The surface covered by this nanobody was a largely helical face of a DUF2887 domain-containing protein from Gongylonema pulchrum. It mixed hydrophobic and charged side chains and was bordered by the target's N-terminus and proline-rich tail.

Target sequence: MEDLAEKIRKDTQSTTALTAQEKSALQKMEDIGKNSGLTVRQQVDQVKAIFNALSETEQQKIRDFLRSELPPRPSPPPQ

Starting nanobody: QVQLVESGGALVQPGGSLRLSCAASGFTSVFSAIRWYRQAPGKEREWVAGMLLFGDITSYEDSVKGRFTISRDDARNTVYLQMNSLKPEDTAVYYCNVYTRGEYWGQGTQVTVSS

Here is the predicted structure of the unmutated complex.
Amino acid sequence: MEDLAEKIRKDTQSTTALTAQEKSALQKMEDIGKNSGLTVRQQVDQVKAIFNALSETEQQKIRDFLRSELPPRPSPPPQ
Amino acid sequence: QVQLVESGGALVQPGGSLRLSCAASGFTSVFSAIRWYRQAPGKEREWVAGMLLFGDITSYEDSVKGRFTISRDDARNTVYLQMNSLKPEDTAVYYCNVYTRGEYWGQGTQVTVSS
Repeated sequence: MEDLAEKIRKDTQSTTALTAQEKSALQKMEDIGKNSGLTVRQQVDQVKAIFNALSETEQQKIRDFLRSELPPRPSPPPQ
Repeated sequence: QVQLVESGGALVQPGGSLRLSCAASGFTSVFSAIRWYRQAPGKEREWVAGMLLFGDITSYEDSVKGRFTISRDDARNTVYLQMNSLKPEDTAVYYCNVYTRGEYWGQGTQVTVSS
């Protein structure tokens, strides 16, 4: 059972789908998402500020990358 | 520790609509996924829809695309599944699931689509 945030962080480092600038922005957003000193709302606000500063093309590439990170995951049913 | 409570399940006629709610607490990351699964009698639990909280990024199982919509409120404490154009084959117990540090399930809510 891996932490989804850690899966995304690892895949960001290895992907060939993003430029270095897009990876850098996404890594900053990931660092905010790991900051346990922030509420989820604070994380969302800070992440949106970084994301909204990117070009539309950069934003779309990051959206597509993150959508691929949200596939169905098989789980055993609760016992 | 994440806690999940589903609500909104009901008996509805084919073609009807229903909104399910999942009240979630205890997660601390914008990179959490909230997912809906369903389980019909005698069948395995199947994934229906998911949302990554970062950017409200959504995905859907093919048979529900265009009919079901996952969303959340501005407070990020509640996630919804809007179900339109319901069919008898949508009859199931619907479960909310959070995937973050670990995987957590709610108790389920029964949806029955029958005339």

All structures and outcomes here came from computational prediction, and none was measured in an experiment. Each variant was made from the best design so far and compared with it, and its mutations were carried forward only where stated. Numbering is sequential along each chain and does not follow an antibody scheme. Target residues are labelled as such, and all others belong to the binder.

## Variant 1: position 56

Mutating D to I at position 56, in CDR2, made predicted binding stronger. The aspartate had no steady contact, whereas isoleucine packed against target V47, K48 and F51 and made a backbone hydrogen bond to target R63. A nonpolar side chain probably suited this mostly hydrophobic patch better. The mutation was kept.

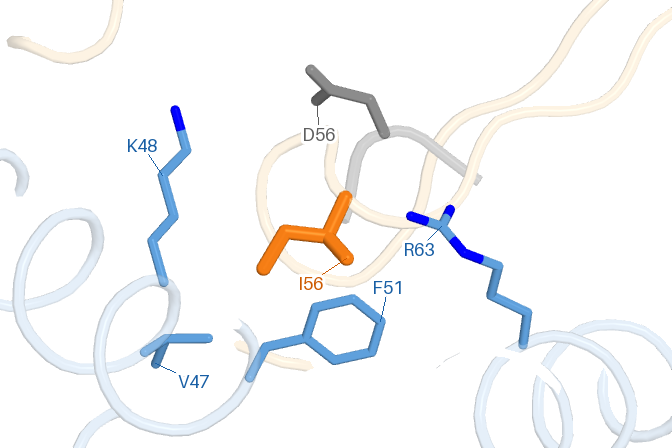
D to I at position 56 beside target V47, K48, F51 and R63, with the old side chain gray, the new one orange and target residues blue. Dashes in these pictures mark polar contacts in a single prediction; the description keeps to bonds found in a majority of the models.

## Variant 2: position 103

With E to W at position 103, in CDR3, predicted binding stayed about the same. Tryptophan lay against target P71 and P74, where glutamate had lacked a steady partner. Aromatic rings often pair well with proline, but this added contact brought no clear benefit.

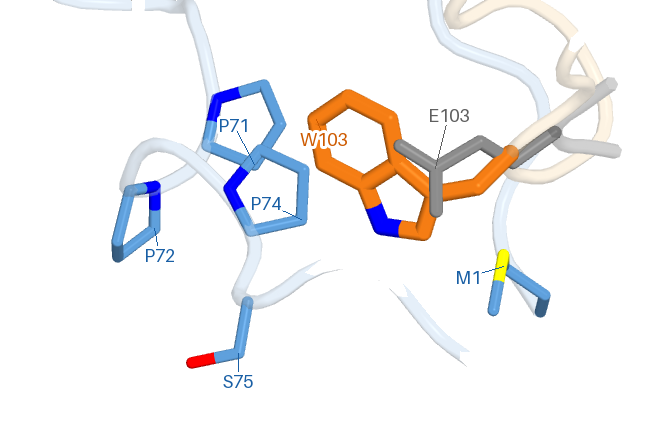
E to W at position 103, with target P71, P72, P74 and S75.

## Variant 3: positions 53 and 103

Combining L to S at position 53 with E to N at position 103 weakened predicted binding. L53, in CDR2, had rested on target M29 and V47, while serine only grazed target L66. N103 reached target P74. Lost hydrophobic packing was the likelier cause, though the mutations were not separated.

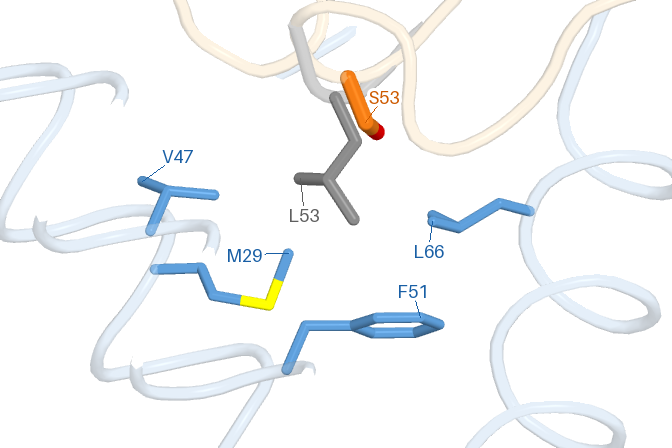
L to S at position 53, with target M29, V47, F51 and L66.

## Variant 4: positions 29 and 57

S to F at position 29 and I to Q at position 57 together gave stronger predicted binding. In CDR1, F29 packed against target V40, where serine had made only glancing contacts. Q57 stayed against target R63 but traded packing on target L66 and R67 for a hydrogen bond to the latter.

The pose also shifted, bringing F31 onto target G33 and K34 and A33 onto target L70, so the gain could not be assigned to either mutation. Both were carried forward.

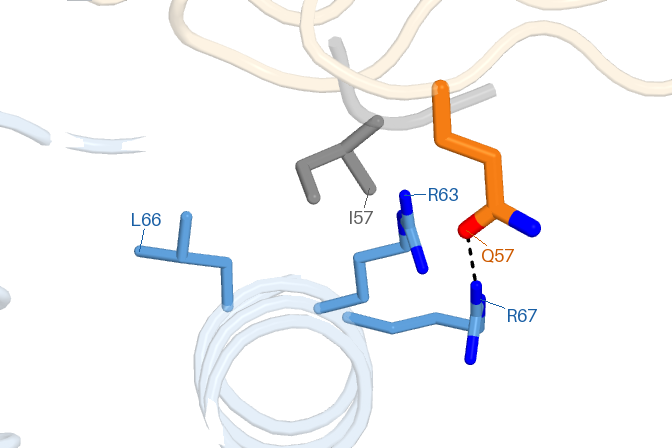
I to Q at position 57, with target R63, L66 and R67.

## Variant 5: positions 99 and 102

After Y to F at position 99 and G to L at position 102, both in CDR3, predicted binding was far weaker. F99 retained the tyrosine's packing on target L4, L70 and P71, and L102 settled against target M1. These contacts did not explain the drop. The missing hydroxyl or the loss of glycine's backbone freedom may have mattered.

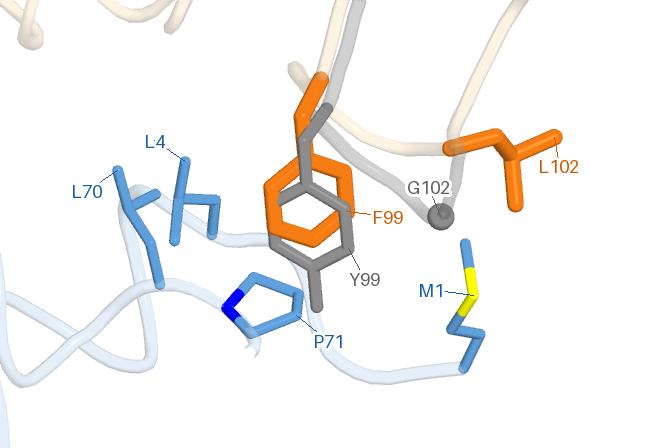
Y to F at position 99 and G to L at position 102, with target M1, L4, L70 and P71.

## Variant 6: positions 34 and 55

Pairing I to M at position 34 with G to E at position 55 left predicted binding essentially unchanged. Position 34 made no steady target contact in either form. E55 gained packing on target V44 and a salt bridge with target K48, whose value may have been offset by the cost of desolvating the charges.

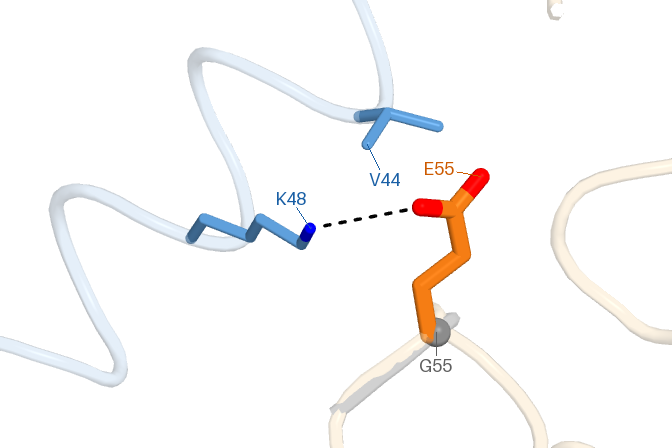
G to E at position 55, with target V44 and K48.

## Variant 7: position 28

T to D at position 28, in CDR1, led to weaker predicted binding. Both residues merely brushed target G33, so the contacts offered no explanation. One possibility was that a carboxylate sat poorly near the target's backbone carbonyls.

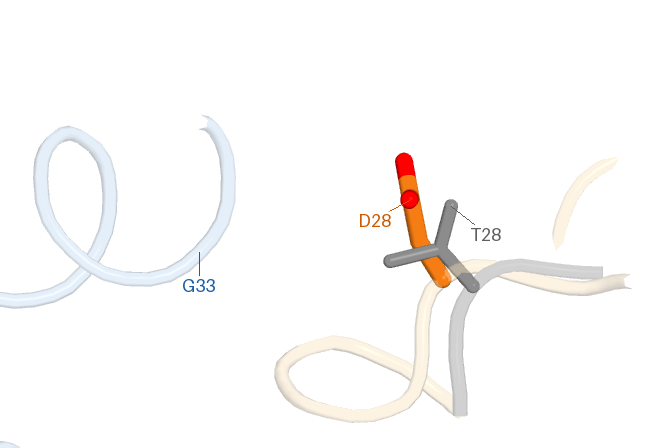
T to D at position 28, with target G33.

## Variant 8: positions 56 and 100

I to T at position 56 with T to R at position 100 made little difference to predicted binding. Threonine, branched like isoleucine, preserved the packing on target F51 and the backbone hydrogen bond to target R63. R100 kept a backbone hydrogen bond with target L4 and added a salt bridge with target D3, while F29 lost contact with target V40.

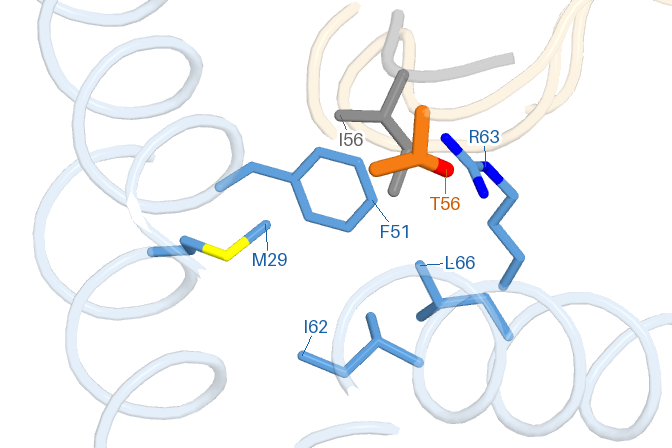
I to T at position 56, with target M29, F51, I62, R63 and L66.

## Variant 9: position 52

Changing L to E at position 52, in CDR2, weakened predicted binding. Leucine had packed against target R63, L66 and R67, but glutamate found no steady partner despite those arginines. The hydrogen bonds from Q57 to target R67 and from T100 to target L4 also disappeared. The arginines seemed to serve here as a packing surface more than as charge partners.

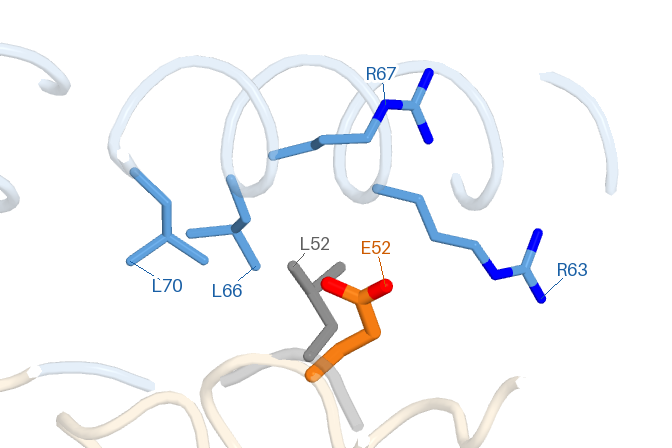
L to E at position 52, with target R63, L66, R67 and L70.

## Variant 10: positions 28 and 30

With T to N at position 28 and V to L at position 30, predicted binding became stronger. Both old residues had only skimmed the target. N28 formed a hydrogen bond to the backbone of target G33, and the longer L30 packed against target Q43 and V44, although F29 came off target V40.

Unlike the aspartate tried earlier, asparagine can donate a hydrogen bond to a carbonyl, which may have helped. Neither mutation was tested alone, and both joined the best design so far.

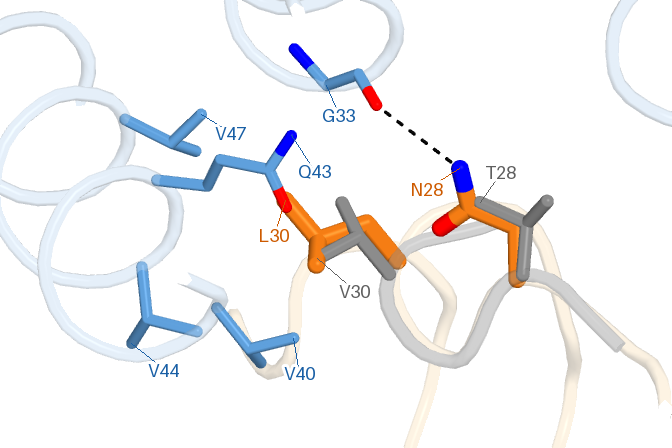
T to N at position 28 and V to L at position 30, with target G33, V40, Q43, V44 and V47.

## Variant 11: positions 31 and 101

Following F to Y at position 31 and R to N at position 101, predicted binding held about level. Y31 kept the ring's contacts, adding target I8 and a hydrogen bond to the backbone of target E30. N101 still touched target D3 but gave up the salt bridge, and T100 lost its bond to target L4. Gains and losses may have cancelled.

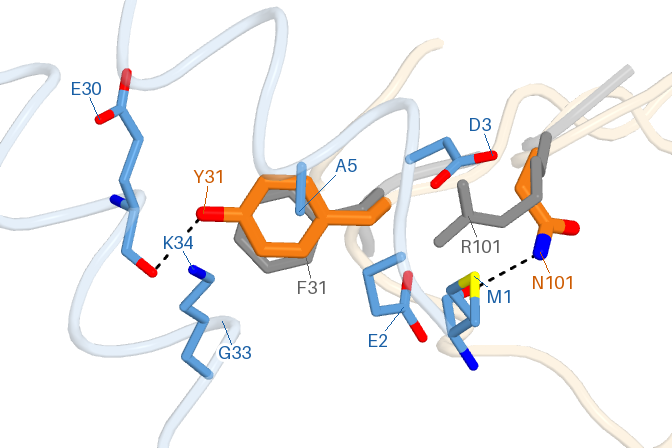
F to Y at position 31 and R to N at position 101, with target D3, A5, E30, G33 and K34.

## Variant 12: position 100

T to M at position 100 had no clear effect on predicted binding. The hydrogen bond with target L4 persisted. It joined backbone to backbone, which probably explained why the side chain mattered little.

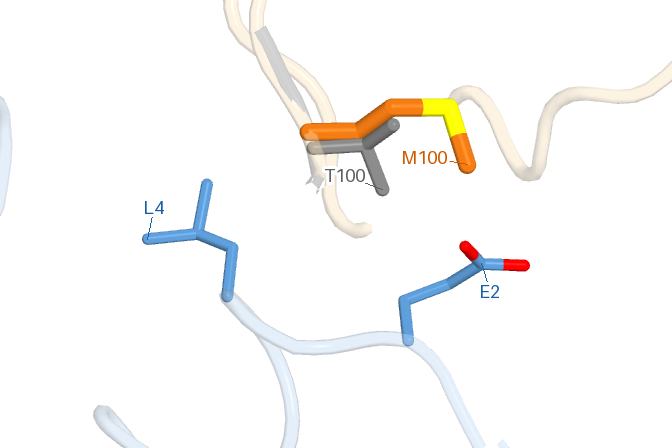
T to M at position 100, with target E2 and L4.

## Variant 13: positions 28 and 99

N to S at position 28 plus Y to S at position 99 made predicted binding much weaker. S28 lost the hydrogen bond to target G33, and S99 kept only faint contact where tyrosine had packed against target L4, L70 and P71. Removing the ring plausibly left that hydrophobic surface uncovered, but either loss could have contributed.

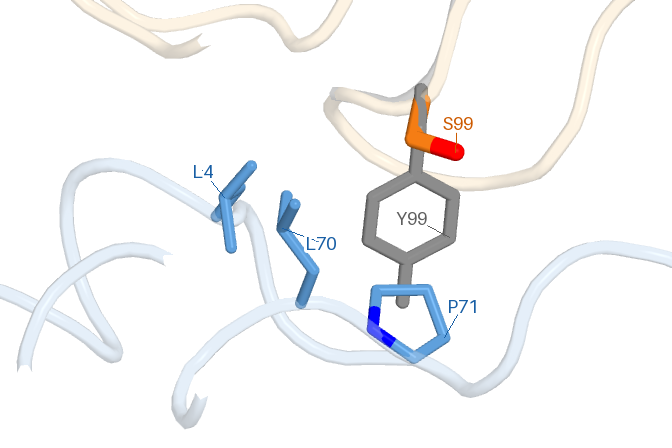
Y to S at position 99, with target L4, L70 and P71.

## Variant 14: positions 56 and 99

When I to D at position 56 was combined with Y to L at position 99, predicted binding weakened sharply. The binder could not be placed reliably, so no new contacts could be read. Altering the packing on target F51 and on target L4, L70 and P71 at once may have removed too much support.

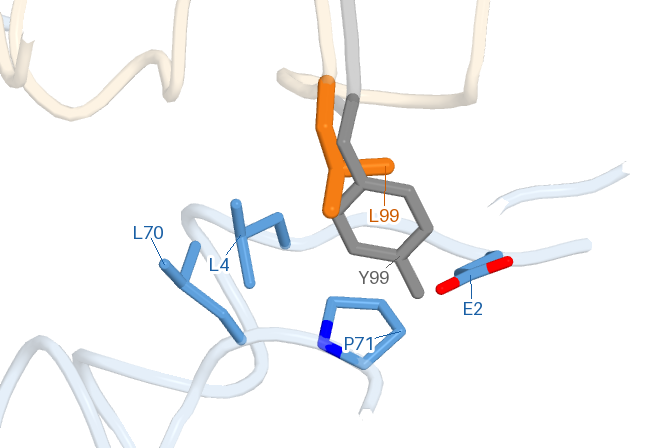
Y to L at position 99, with target E2, L4, L70 and P71.

## Variant 15: positions 35 and 53

R to D at position 35 and L to Y at position 53 produced far weaker predicted binding. D35 gained a salt bridge with target R73. L53 by now lay against target L4, I8 and L70, and tyrosine kept those contacts and added target L66, while L52 lost target R67. The contacts hardly accounted for so large a fall. Tyrosine may have fitted poorly, or the charge reversal may have disturbed the binder itself.

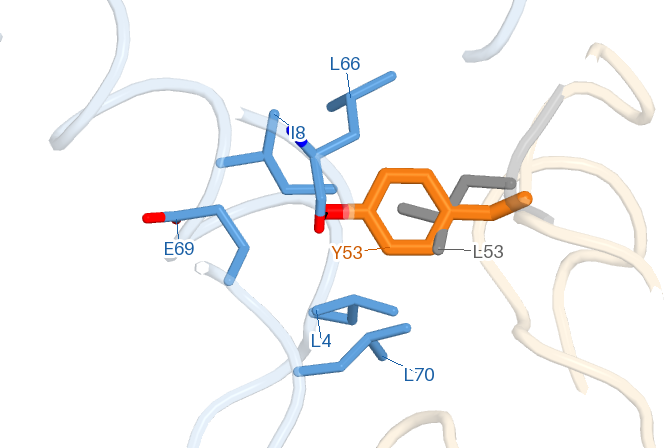
L to Y at position 53, with target L4, I8, L66, E69 and L70.

## Variant 16: positions 56 and 103

With I to N at position 56 and E to N at position 103, predicted binding was weaker. N56 maintained the contacts with target F51 and R63, and N103 packed more fully on target P74. No lost contact explained the result, though a polar amide may have been a poorer neighbour for target F51.

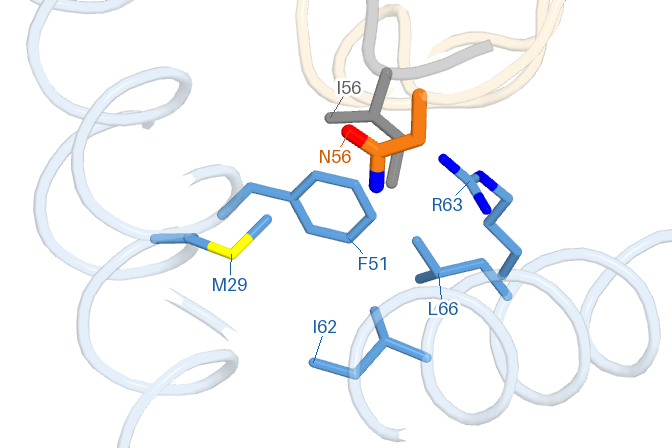
I to N at position 56, with target M29, F51, I62, R63 and L66.

## Variant 17: position 53

L to D at position 53, on its own, greatly weakened predicted binding. Leucine's packing against target L4, I8 and L70 gave way to a slight touch on target L66. F31 also left target G33 and K34, and L52 left target R63. A charge facing this hydrophobic cluster probably unsettled the wider interface.

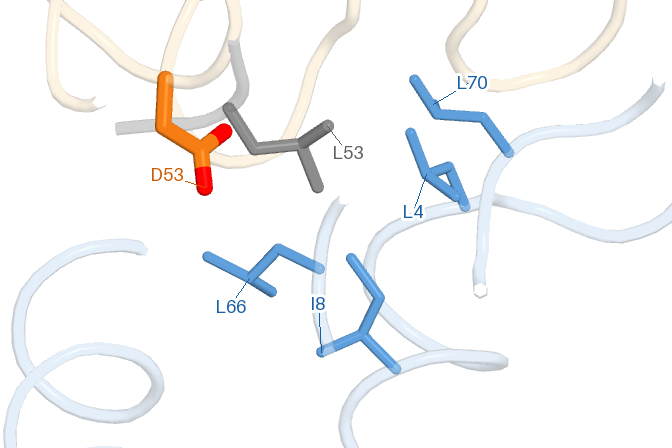
L to D at position 53, with target L4, I8, L66 and L70.

## Variant 18: positions 32 and 56

The pairing of S to A at position 32 and I to G at position 56 left predicted binding much weaker. Position 32 scarcely reached target L4 either way. G56 lost both the packing on target F51 and the backbone hydrogen bond to target R63, suggesting that a side chain there helped hold the backbone in place.

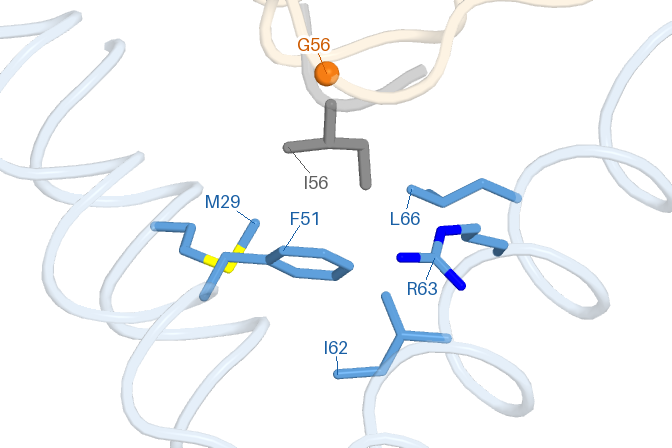
I to G at position 56, with target M29, F51, I62, R63 and L66.

## Variant 19: positions 56 and 103

After I to T at position 56 and E to Q at position 103, predicted binding was about the same. Threonine again preserved the contacts with target F51 and R63. Q103 and W105 packed against target P74 with no evident gain.

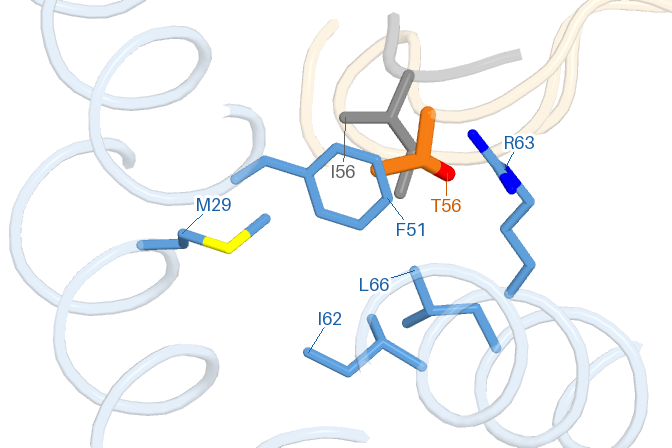
I to T at position 56, with target M29, F51, I62, R63 and L66.

## The resulting design and the target's preferences

The best design overall was variant 10, with a confidently modelled interface and far stronger predicted binding than the start. It carried T to N at position 28, S to F at position 29, V to L at position 30, D to I at position 56 and I to Q at position 57.

Final nanobody: QVQLVESGGALVQPGGSLRLSCAASGFNFLFSAIRWYRQAPGKEREWVAGMLLFGIQTSYEDSVKGRFTISRDDARNTVYLQMNSLKPEDTAVYYCNVYTRGEYWGQGTQVTVSS

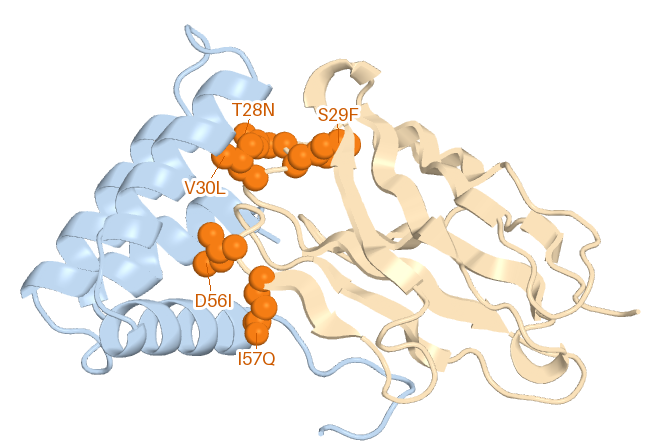
The whole final complex, with the target pale blue, the binder pale orange and side chains that differ from the start as orange spheres.

The predictions favored a hydrophobic CDR2, with L52 against target R63, L66 and R67, and L53 against target L4, I8 and L70. F54, never varied, covered target M29, E30, V47 and L66. Position 56 did best with a beta-branched side chain on target F51: isoleucine gave the only gain traced to a single mutation, and threonine appeared tolerated.

Around that core, the favored design had neutral hydrogen-bonding amides at positions 28 and 57 and leucine at position 30, though each arrived with another mutation. It also had an aromatic ring at position 31 and tyrosine at position 99, spanning target L4, L70 and P71. Every variant replacing Y99 had far weaker predicted binding, but always carried a second change. Position 100 bonded through its backbone and accepted different side chains.

The predictions argued against acidic residues at positions 28, 52, 53 and 56 and, less directly, against replacing Y99, serine or tyrosine at position 53, and glycine or asparagine at position 56. Variants adding salt bridges or packing from position 103 onto the target's prolines showed no net benefit, so the predictions favored keeping the hydrophobic face covered over adding contacts at its edges.